# Editing a nanobody against an ArsR-type protein from Kiloniella

Our target is an HTH ArsR-type domain-containing protein from Kiloniella, or possibly one domain of it: MSNIFKTLGDEGRLRLCLCCFQNPCSVSELSEATGQSQSLTSHNLRHLRDARILVSKKVGRQVHYELADDHIRHVIADMAHHVLEVHD

Our starting nanobody is: QVQLQESGGGLVQPGGSLRLSCAASGDTSNFKLMGWYRQAPGHQRELVAVKITYGLTFYTESVKGRFTISRDNARKMVYLQMNSLKPEDTAVYYCNAWASVRIGGDYEGYNYWGQGTQVTVSS

In silico complex, binder last:
């Protein structure tokens, strides 16, 4: 429980989750969408997967990431809803 | 029920501007995320911008600094101001809302999509 909270408290990781909110995304797509390097993107995605926030799936020769389930979507929305201001 | 309707698309020259509008009808009180997606021919639909109610705004990197999402809760509208348009912005733009509704002591998620509005950037 506290591990999920710590993992989602990082804005870079939260932005990755928002990119995957509707559709699975490859590492390159996430890197391009967030402006994070591919190495930082991969690092953050591993943390999110280890915390069971994202799941990975092989699509052809690429790995795609998506939100683990609908409960994670509500957690992301609730965290953002509790914050009345934009965080840096 | 809930319906989303986009307007404001069209043909524009590179460097031009367009303002997309998305009108929501029905009960919007449970909307948690509202945003814009786009789909170019031969590509998958991609996130352009999302605004979390009372919180974070995110833009995909390729539009950052050129596009601005805004919301008018009183009129149940969300807007996408698109400046400095480029040919690669050519796509069908879709308004999206994700709602969280309490049902029987649990929460259910609902996705709503508009029908899309075409934006074409060419000389």
């Amino acid at each position: 429980m506290s591990n999920i909270f710590k993992t989602l408290g990082d804005e870079g990781r939260l932005r990755l989750c928002l990119c995957c909110f509707q559709n699975p995304c490859s590492v390159s797509e996430l890197s391009e969408a967030t402006g994070q390097s591919q190495s930082l993107t991969s690092h953050n995605l591993r943390h999110l997967r280890d915390a069971r926030i994202l799941v990975s799936k092989k699509v052809g020769r690429q790995v795609h990431y998506e939100l683990a389930d609908d409960h994670i979507r509500h957690v992301i929305a609730d965290m953002a809803h509790h914050v009345l201001e934009v965080h840096d | 029920q809930v319906q989303l309707q986009e307007s404001g698309g069209g043909l524009v020259q590179p460097g031009g501007s367009l303002r997309l509008s998305c009108a929501a009808s029905g009960d919007t009180s449970n909307f948690k995320l509202m945003g814009w997606y786009r789909q170019a021919p031969g590509h998958q639909r991609e996130l352009v911008a999302v605004k979390i109610t009372y919180g974070l705004t995110f833009y995909t990197e390729s539009v950052k600094g050129r596009f601005t999402i805004s919301r008018d809760n009183a009129r149940k509208m969300v807007y996408l101001q698109m400046n400095s348009l480029k040919p690669e912005d050519t796509a069908v733009y879709y308004c999206n809302a994700w709602a969280s509704v309490r049902i029987g002591g649990d929460y259910e998620g609902y996705n709503y999509w508009g029908q899309g509005t075409q934006v074409t950037v060419s000389s």

The site brings together the target's helices around Leu18, Ala33 and His74 and its loops around Gln22 and Leu84. Numbering runs sequentially along each chain, without an antibody scheme. Every structure here, and every verdict on binding, comes from computation rather than measurement.

At the outset, the nanobody's Leu33 and Trp98 rest against the target's Phe21, Ile52 against Leu18 and Ala80, and Phe58 against Arg15 and Cys19. Its Asn96 and Asn111 hydrogen-bond to the target's Gln22, and Ser100 to His74. We compare each step with the best design so far, the reference.

## Tyr107Asn

We begin in CDR3 with Tyr107Asn, which is predicted to be harmless but no help. Both side chains lie against the target's His74, suggesting that this contact needs no aromatic ring. A few contacts appear elsewhere, including a salt bridge from the nanobody's Lys32 to the target's Asp78, but we keep the reference.

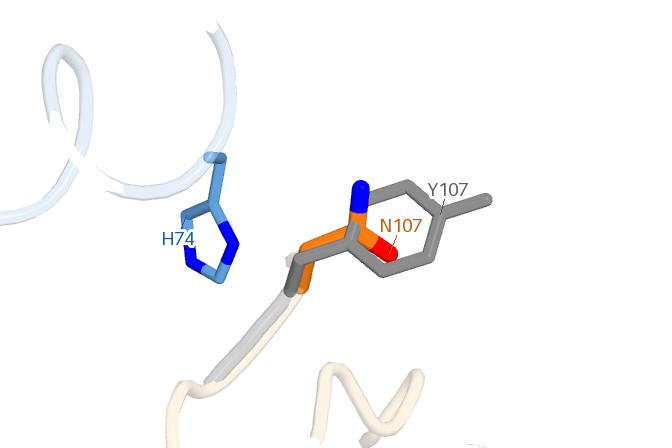
Tyr107Asn beside the target's His74, with the old side chain gray, the new one orange and target residues blue. Only one of the repeated predictions is pictured each time, with dashes for its possible hydrogen bonds; the text goes by what most predictions agree on, which may be fewer bonds.

## Lys32Leu + Tyr54Gly

Lys32Leu + Tyr54Gly is predicted to bind far more weakly. In the reference, CDR1's Lys32 only grazes the target's Ala77, and CDR2's Tyr54 grazes His81 and Leu84. The variant cannot be placed reliably, a collapse that such light contacts do not explain.

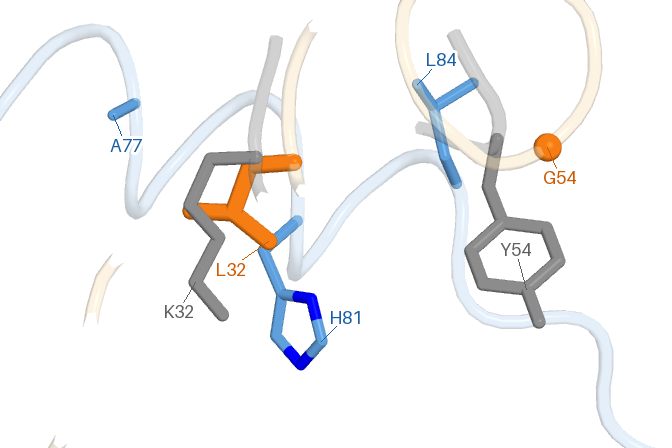
Lys32Leu + Tyr54Gly near the target's Ala77, His81 and Leu84.

## Tyr54Phe + Asn96Asp

The calculation disfavors Tyr54Phe + Asn96Asp. Phe54 settles against the target's His81, Asp96 in CDR3 keeps the hydrogen bond to the target's Gln22, and other contacts are added. The new charge may be costly, but the contacts show no culprit.

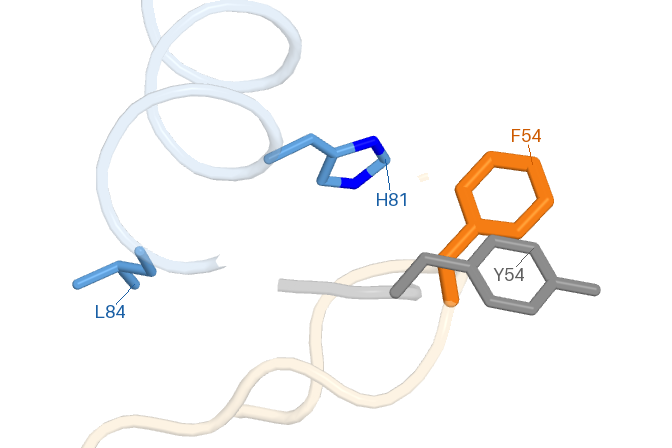
Tyr54Phe with the target's His81 and Leu84.

## Leu33Glu

Leu33Glu, in CDR1, is expected to be a much weaker binder. Leucine sits against the target's Phe21; with glutamate, no dependable pose emerges. Burying a carboxylate beside that nonpolar ring probably costs water contacts that nothing replaces.

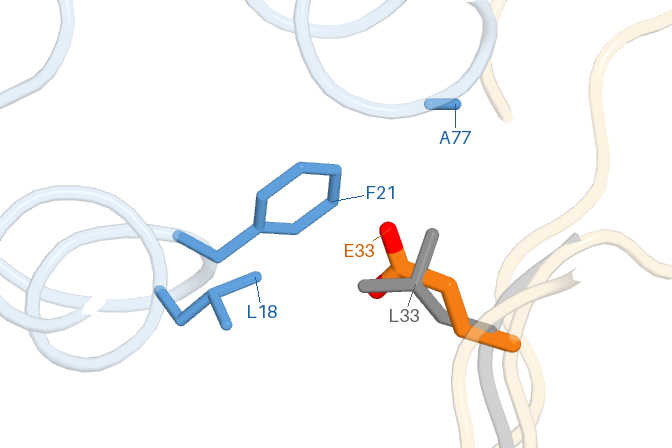
Leu33Glu, laid onto the earlier design's pose, with the target's Leu18, Phe21 and Ala77.

## Lys32Thr + Ser100Asn

Lys32Thr + Ser100Asn is predicted to weaken binding. Lys32 only brushes the target's Ala77, whereas Ser100 in CDR3 hydrogen-bonds to His74. Asparagine may be too long to reproduce that bond, though the pose is uncertain and either edit could be responsible.

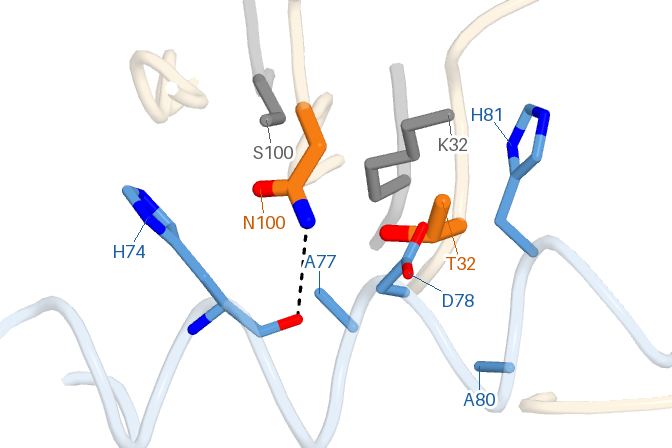
Lys32Thr + Ser100Asn near the target's His74, Ala77 and Asp78.

## Leu33Lys + Tyr54Ser

Leu33Lys + Tyr54Ser is predicted to be very harmful. The edits replace the leucine against the target's Phe21 and the tyrosine near His81, and the model finds no convincing placement. Tyr54Ser may contribute, but poor results with both charges at position 33 suggest that it needs a nonpolar side chain.

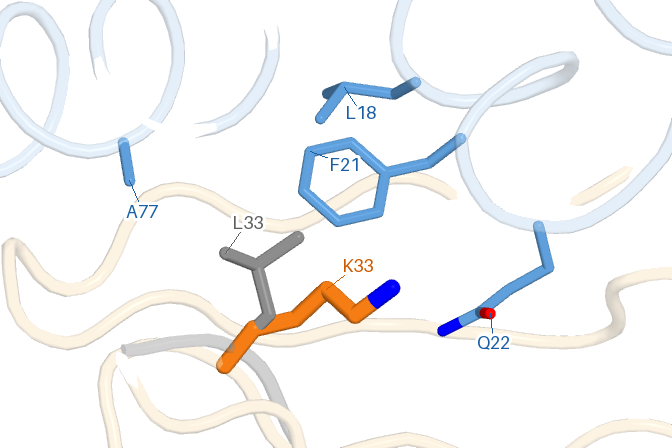
Leu33Lys, laid onto the earlier design's pose, with the target's Leu18, Phe21 and Gln22.

## Leu56Asp

With Leu56Asp, in CDR2, the nanobody is predicted to bind more tightly. Leucine skims the target's Glu11, Leu14 and Leu18, while aspartate rests against Leu84, and the nanobody's Lys32 again pairs with the target's Asp78. Aspartate is no natural partner for leucine, so its smaller size may matter more than its charge. This becomes the reference.

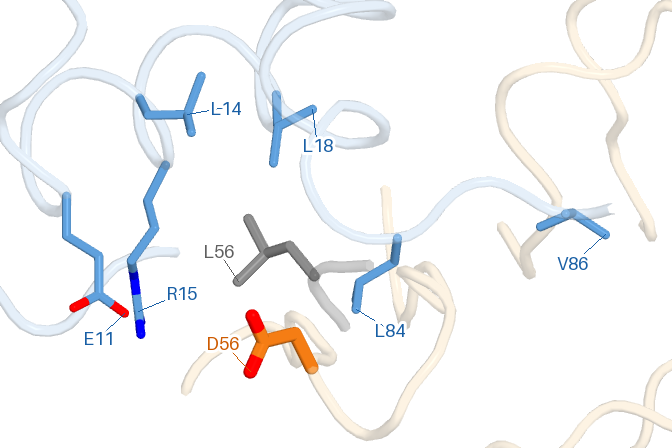
Leu56Asp among the target's Glu11, Leu14, Leu18 and Leu84.

## Trp98Tyr + Glu108Lys + Asn111Asp

The CDR3 trio Trp98Tyr + Glu108Lys + Asn111Asp is predicted to strengthen binding. Like tryptophan, Tyr98 lies against the target's Phe21, Arg73 and Ala77, and it swaps packing against His74 for a hydrogen bond to that residue's backbone. Asp111 retains the bond to the target's Gln22 and adds a salt bridge to Arg73. Position 108 stays marginal, trading a faint contact with the target's His74 for one with Asp70.

The new polar interactions plausibly outweigh the loss of the nanobody's Lys32 salt bridge, though no edit is tested alone. We carry all three forward.

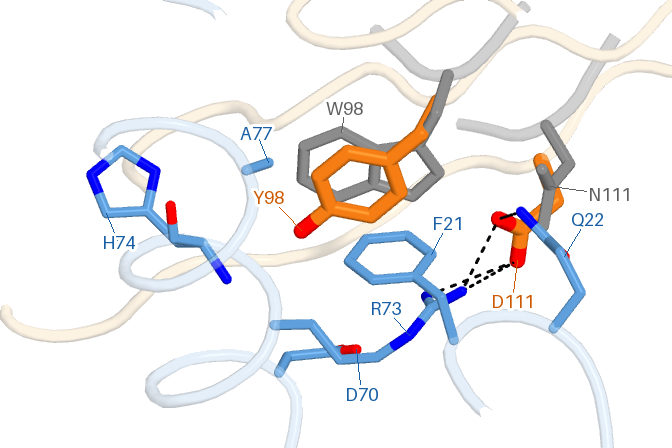
Trp98Tyr + Asn111Asp with the target's Phe21, Gln22, Arg73 and His74.

## Phe58Tyr + Tyr98Asp

Phe58Tyr + Tyr98Asp is strongly disfavored by the calculation, leaving no trustworthy pose. The first edit adds a hydroxyl to the CDR2 ring beside the target's Arg15 and Cys19. The second removes the ring covering the target's Phe21, Arg73 and Ala77. That looks like the greater disruption, but we cannot separate them.

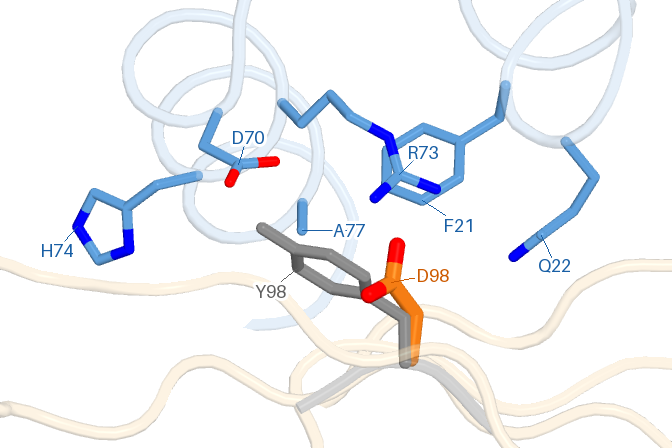
Tyr98Asp, laid onto the earlier design's pose, with the target's Phe21, Arg73, His74 and Ala77.

## Phe31Ile + Asn96Tyr

We expect a weaker binder from Phe31Ile + Asn96Tyr. Position 31, in CDR1, makes no lasting target contact either way. Tyr96 keeps asparagine's contacts with the target's Gln22, reaches Phe21 and hydrogen-bonds to Arg73. These additions do not explain the decline; crowding or a change in CDR1's shape might.

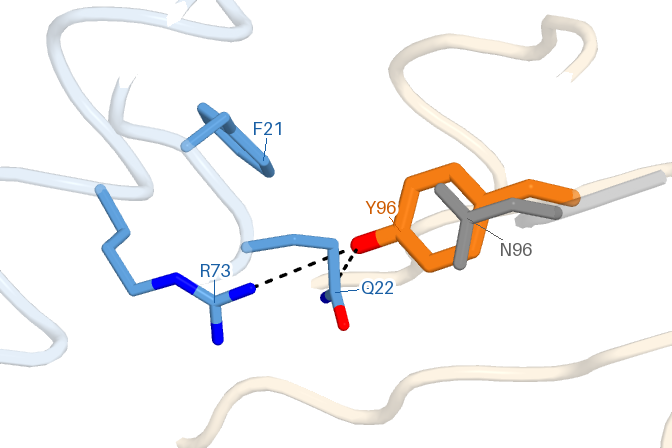
Asn96Tyr with the target's Phe21, Gln22 and Arg73.

## Thr53Ser

Thr53Ser, in CDR2, is predicted to leave binding about the same. Threonine lightly touches the target's Met79, Ala80 and His81; serine hydrogen-bonds to the Met79 backbone and leans on His81. The new bond may simply replace one to water. The reference stays.

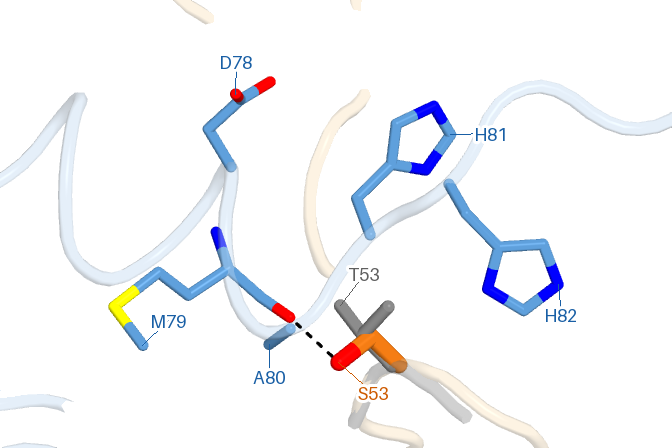
Thr53Ser with the target's Met79, Ala80 and His81.

## Phe58Gln

Phe58Gln is predicted to weaken binding sharply. The pose shifts, and glutamine meets the target's Arg15 and Leu18 where phenylalanine met Arg15 and Cys19. A polar amide is probably a poor cover for this patch, including the nonpolar stem of the arginine.

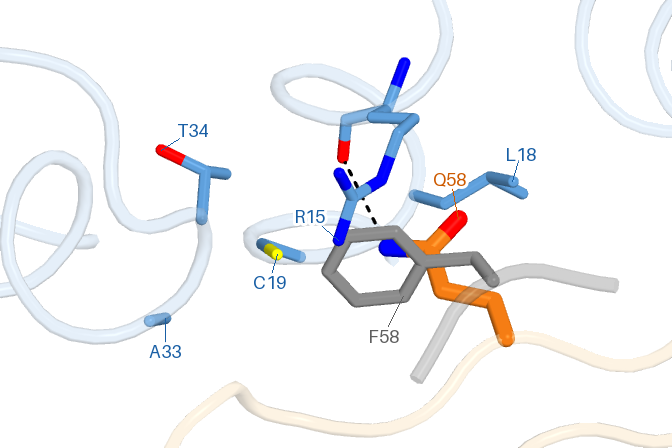
Phe58Gln with the target's Arg15, Leu18 and Cys19.

## Thr28Asp

Thr28Asp is predicted to make little difference, as befits a CDR1 position where neither residue holds a target contact. The salt bridge between the nanobody's Lys32 and the target's Asp78 returns without evident benefit, and we keep the reference.

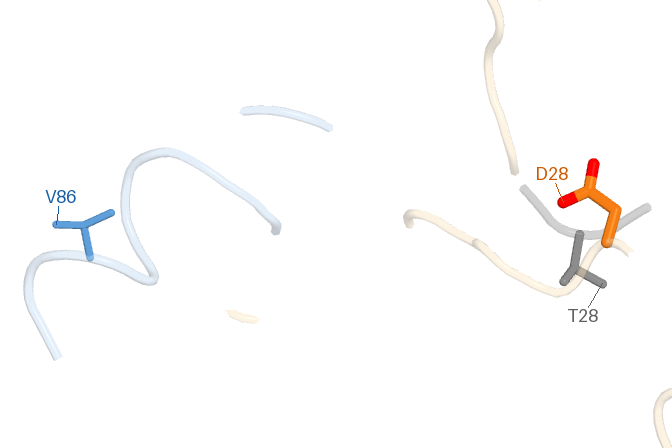
Thr28Asp, shown with the target's Val86.

## Phe58Asp + Asp106Tyr + Tyr107Leu

Phe58Asp + Asp106Tyr + Tyr107Leu is expected to be a far weaker binder, with an unresolved pose. In the reference, Asp106 in CDR3 just reaches the target's His71, and Tyr107 lies against His74. Since position 107 tolerates asparagine and position 58 suffers with glutamine, suspicion falls on Asp58, despite the target's positive Arg15 nearby.

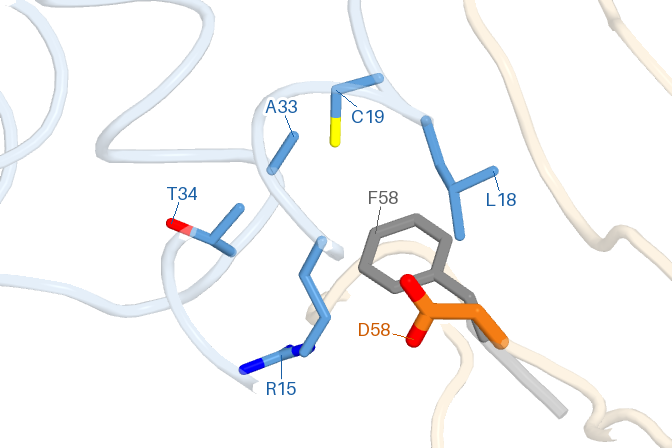
Phe58Asp, laid onto the earlier design's pose, with the target's Arg15, Leu18 and Cys19.

## Val50Tyr + Phe58Leu

The CDR2 pair Val50Tyr + Phe58Leu is predicted to be roughly neutral. Tyr50 presses against the target's Leu18, which valine hardly reaches. Leu58 meets the target's Arg15 and Leu18, while the nanobody's Leu47 takes over Cys19. Nonpolar coverage seems to suffice here, at least with Tyr50 alongside. The reference is unchanged.

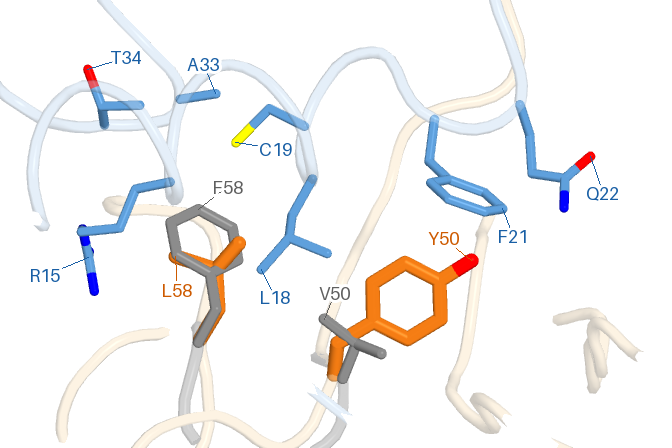
Val50Tyr + Phe58Leu with the target's Arg15, Leu18 and Cys19.

## Ile52Val + Asp56Gly

Ile52Val + Asp56Gly, also in CDR2, is predicted to be helpful. Position 52 keeps the target's Ala80 and exchanges Leu18 for His81. In the current reference, Asp56 sits near the target's like-charged Glu11; glycine removes that pairing and only skirts Leu84 and Val86.

Elsewhere, the nanobody's Phe58 picks up the target's Leu18, the Tyr54 backbone hydrogen-bonds to the target's His81, and Thr60 bonds to the target's Ala33 backbone. Less bulk and less repulsion may let the loop seat better, although neither edit is isolated. We keep both.

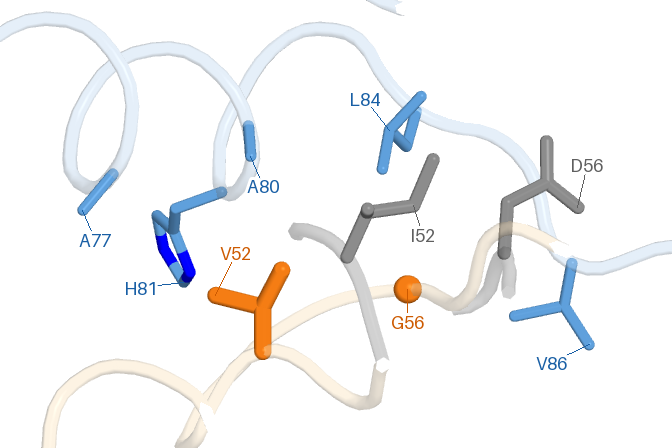
Ile52Val + Asp56Gly, with the old binder laid onto the new pose, near the target's Ala80, His81, Leu84 and Val86.

## The resulting design

That last reference is the best overall, carrying Ile52Val + Leu56Gly + Trp98Tyr + Glu108Lys + Asn111Asp. It is predicted to bind far more tightly than the start, with a confidently modelled interface.

Its sequence is: QVQLQESGGGLVQPGGSLRLSCAASGDTSNFKLMGWYRQAPGHQRELVAVKVTYGGTFYTESVKGRFTISRDNARKMVYLQMNSLKPEDTAVYYCNAYASVRIGGDYKGYDYWGQGTQVTVSS

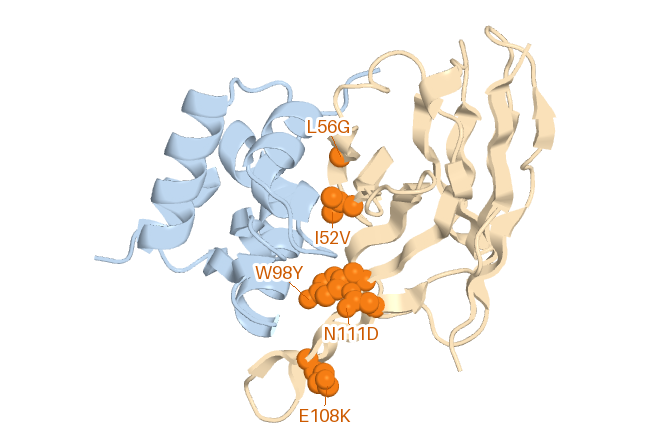
The whole final complex, with the target pale blue, the binder pale orange and side chains that differ from the start as orange spheres.

## What this target wants

The predictions favor nonpolar cover in two places. The target's Phe21 is met by the nanobody's Leu33 and an aromatic residue at 98. The target's Arg15, Leu18 and Cys19 are met by Phe58, with leucine acceptable alongside Tyr50.

Around these, the favored design has well-placed polar groups. The nanobody's Asn96 and Asp111 bond to the target's Gln22, which Tyr37 and Trp113 also flank. Asp111 pairs with the target's Arg73, and Tyr98 and Ser100 bond to His74. The framework's Gln44 holds the target's Pro24 and Glu29, and Thr60 and Glu61 hold Ala33. Near the target's Ala80 and Leu84, the calculations prefer small side chains, with Val52 and Gly56 together.

The predictions argue against charge at nanobody position 33, glutamine or aspartate at 58 and, less certainly, losing the ring at 98. They also caution that extra contacts alone need not make a better design.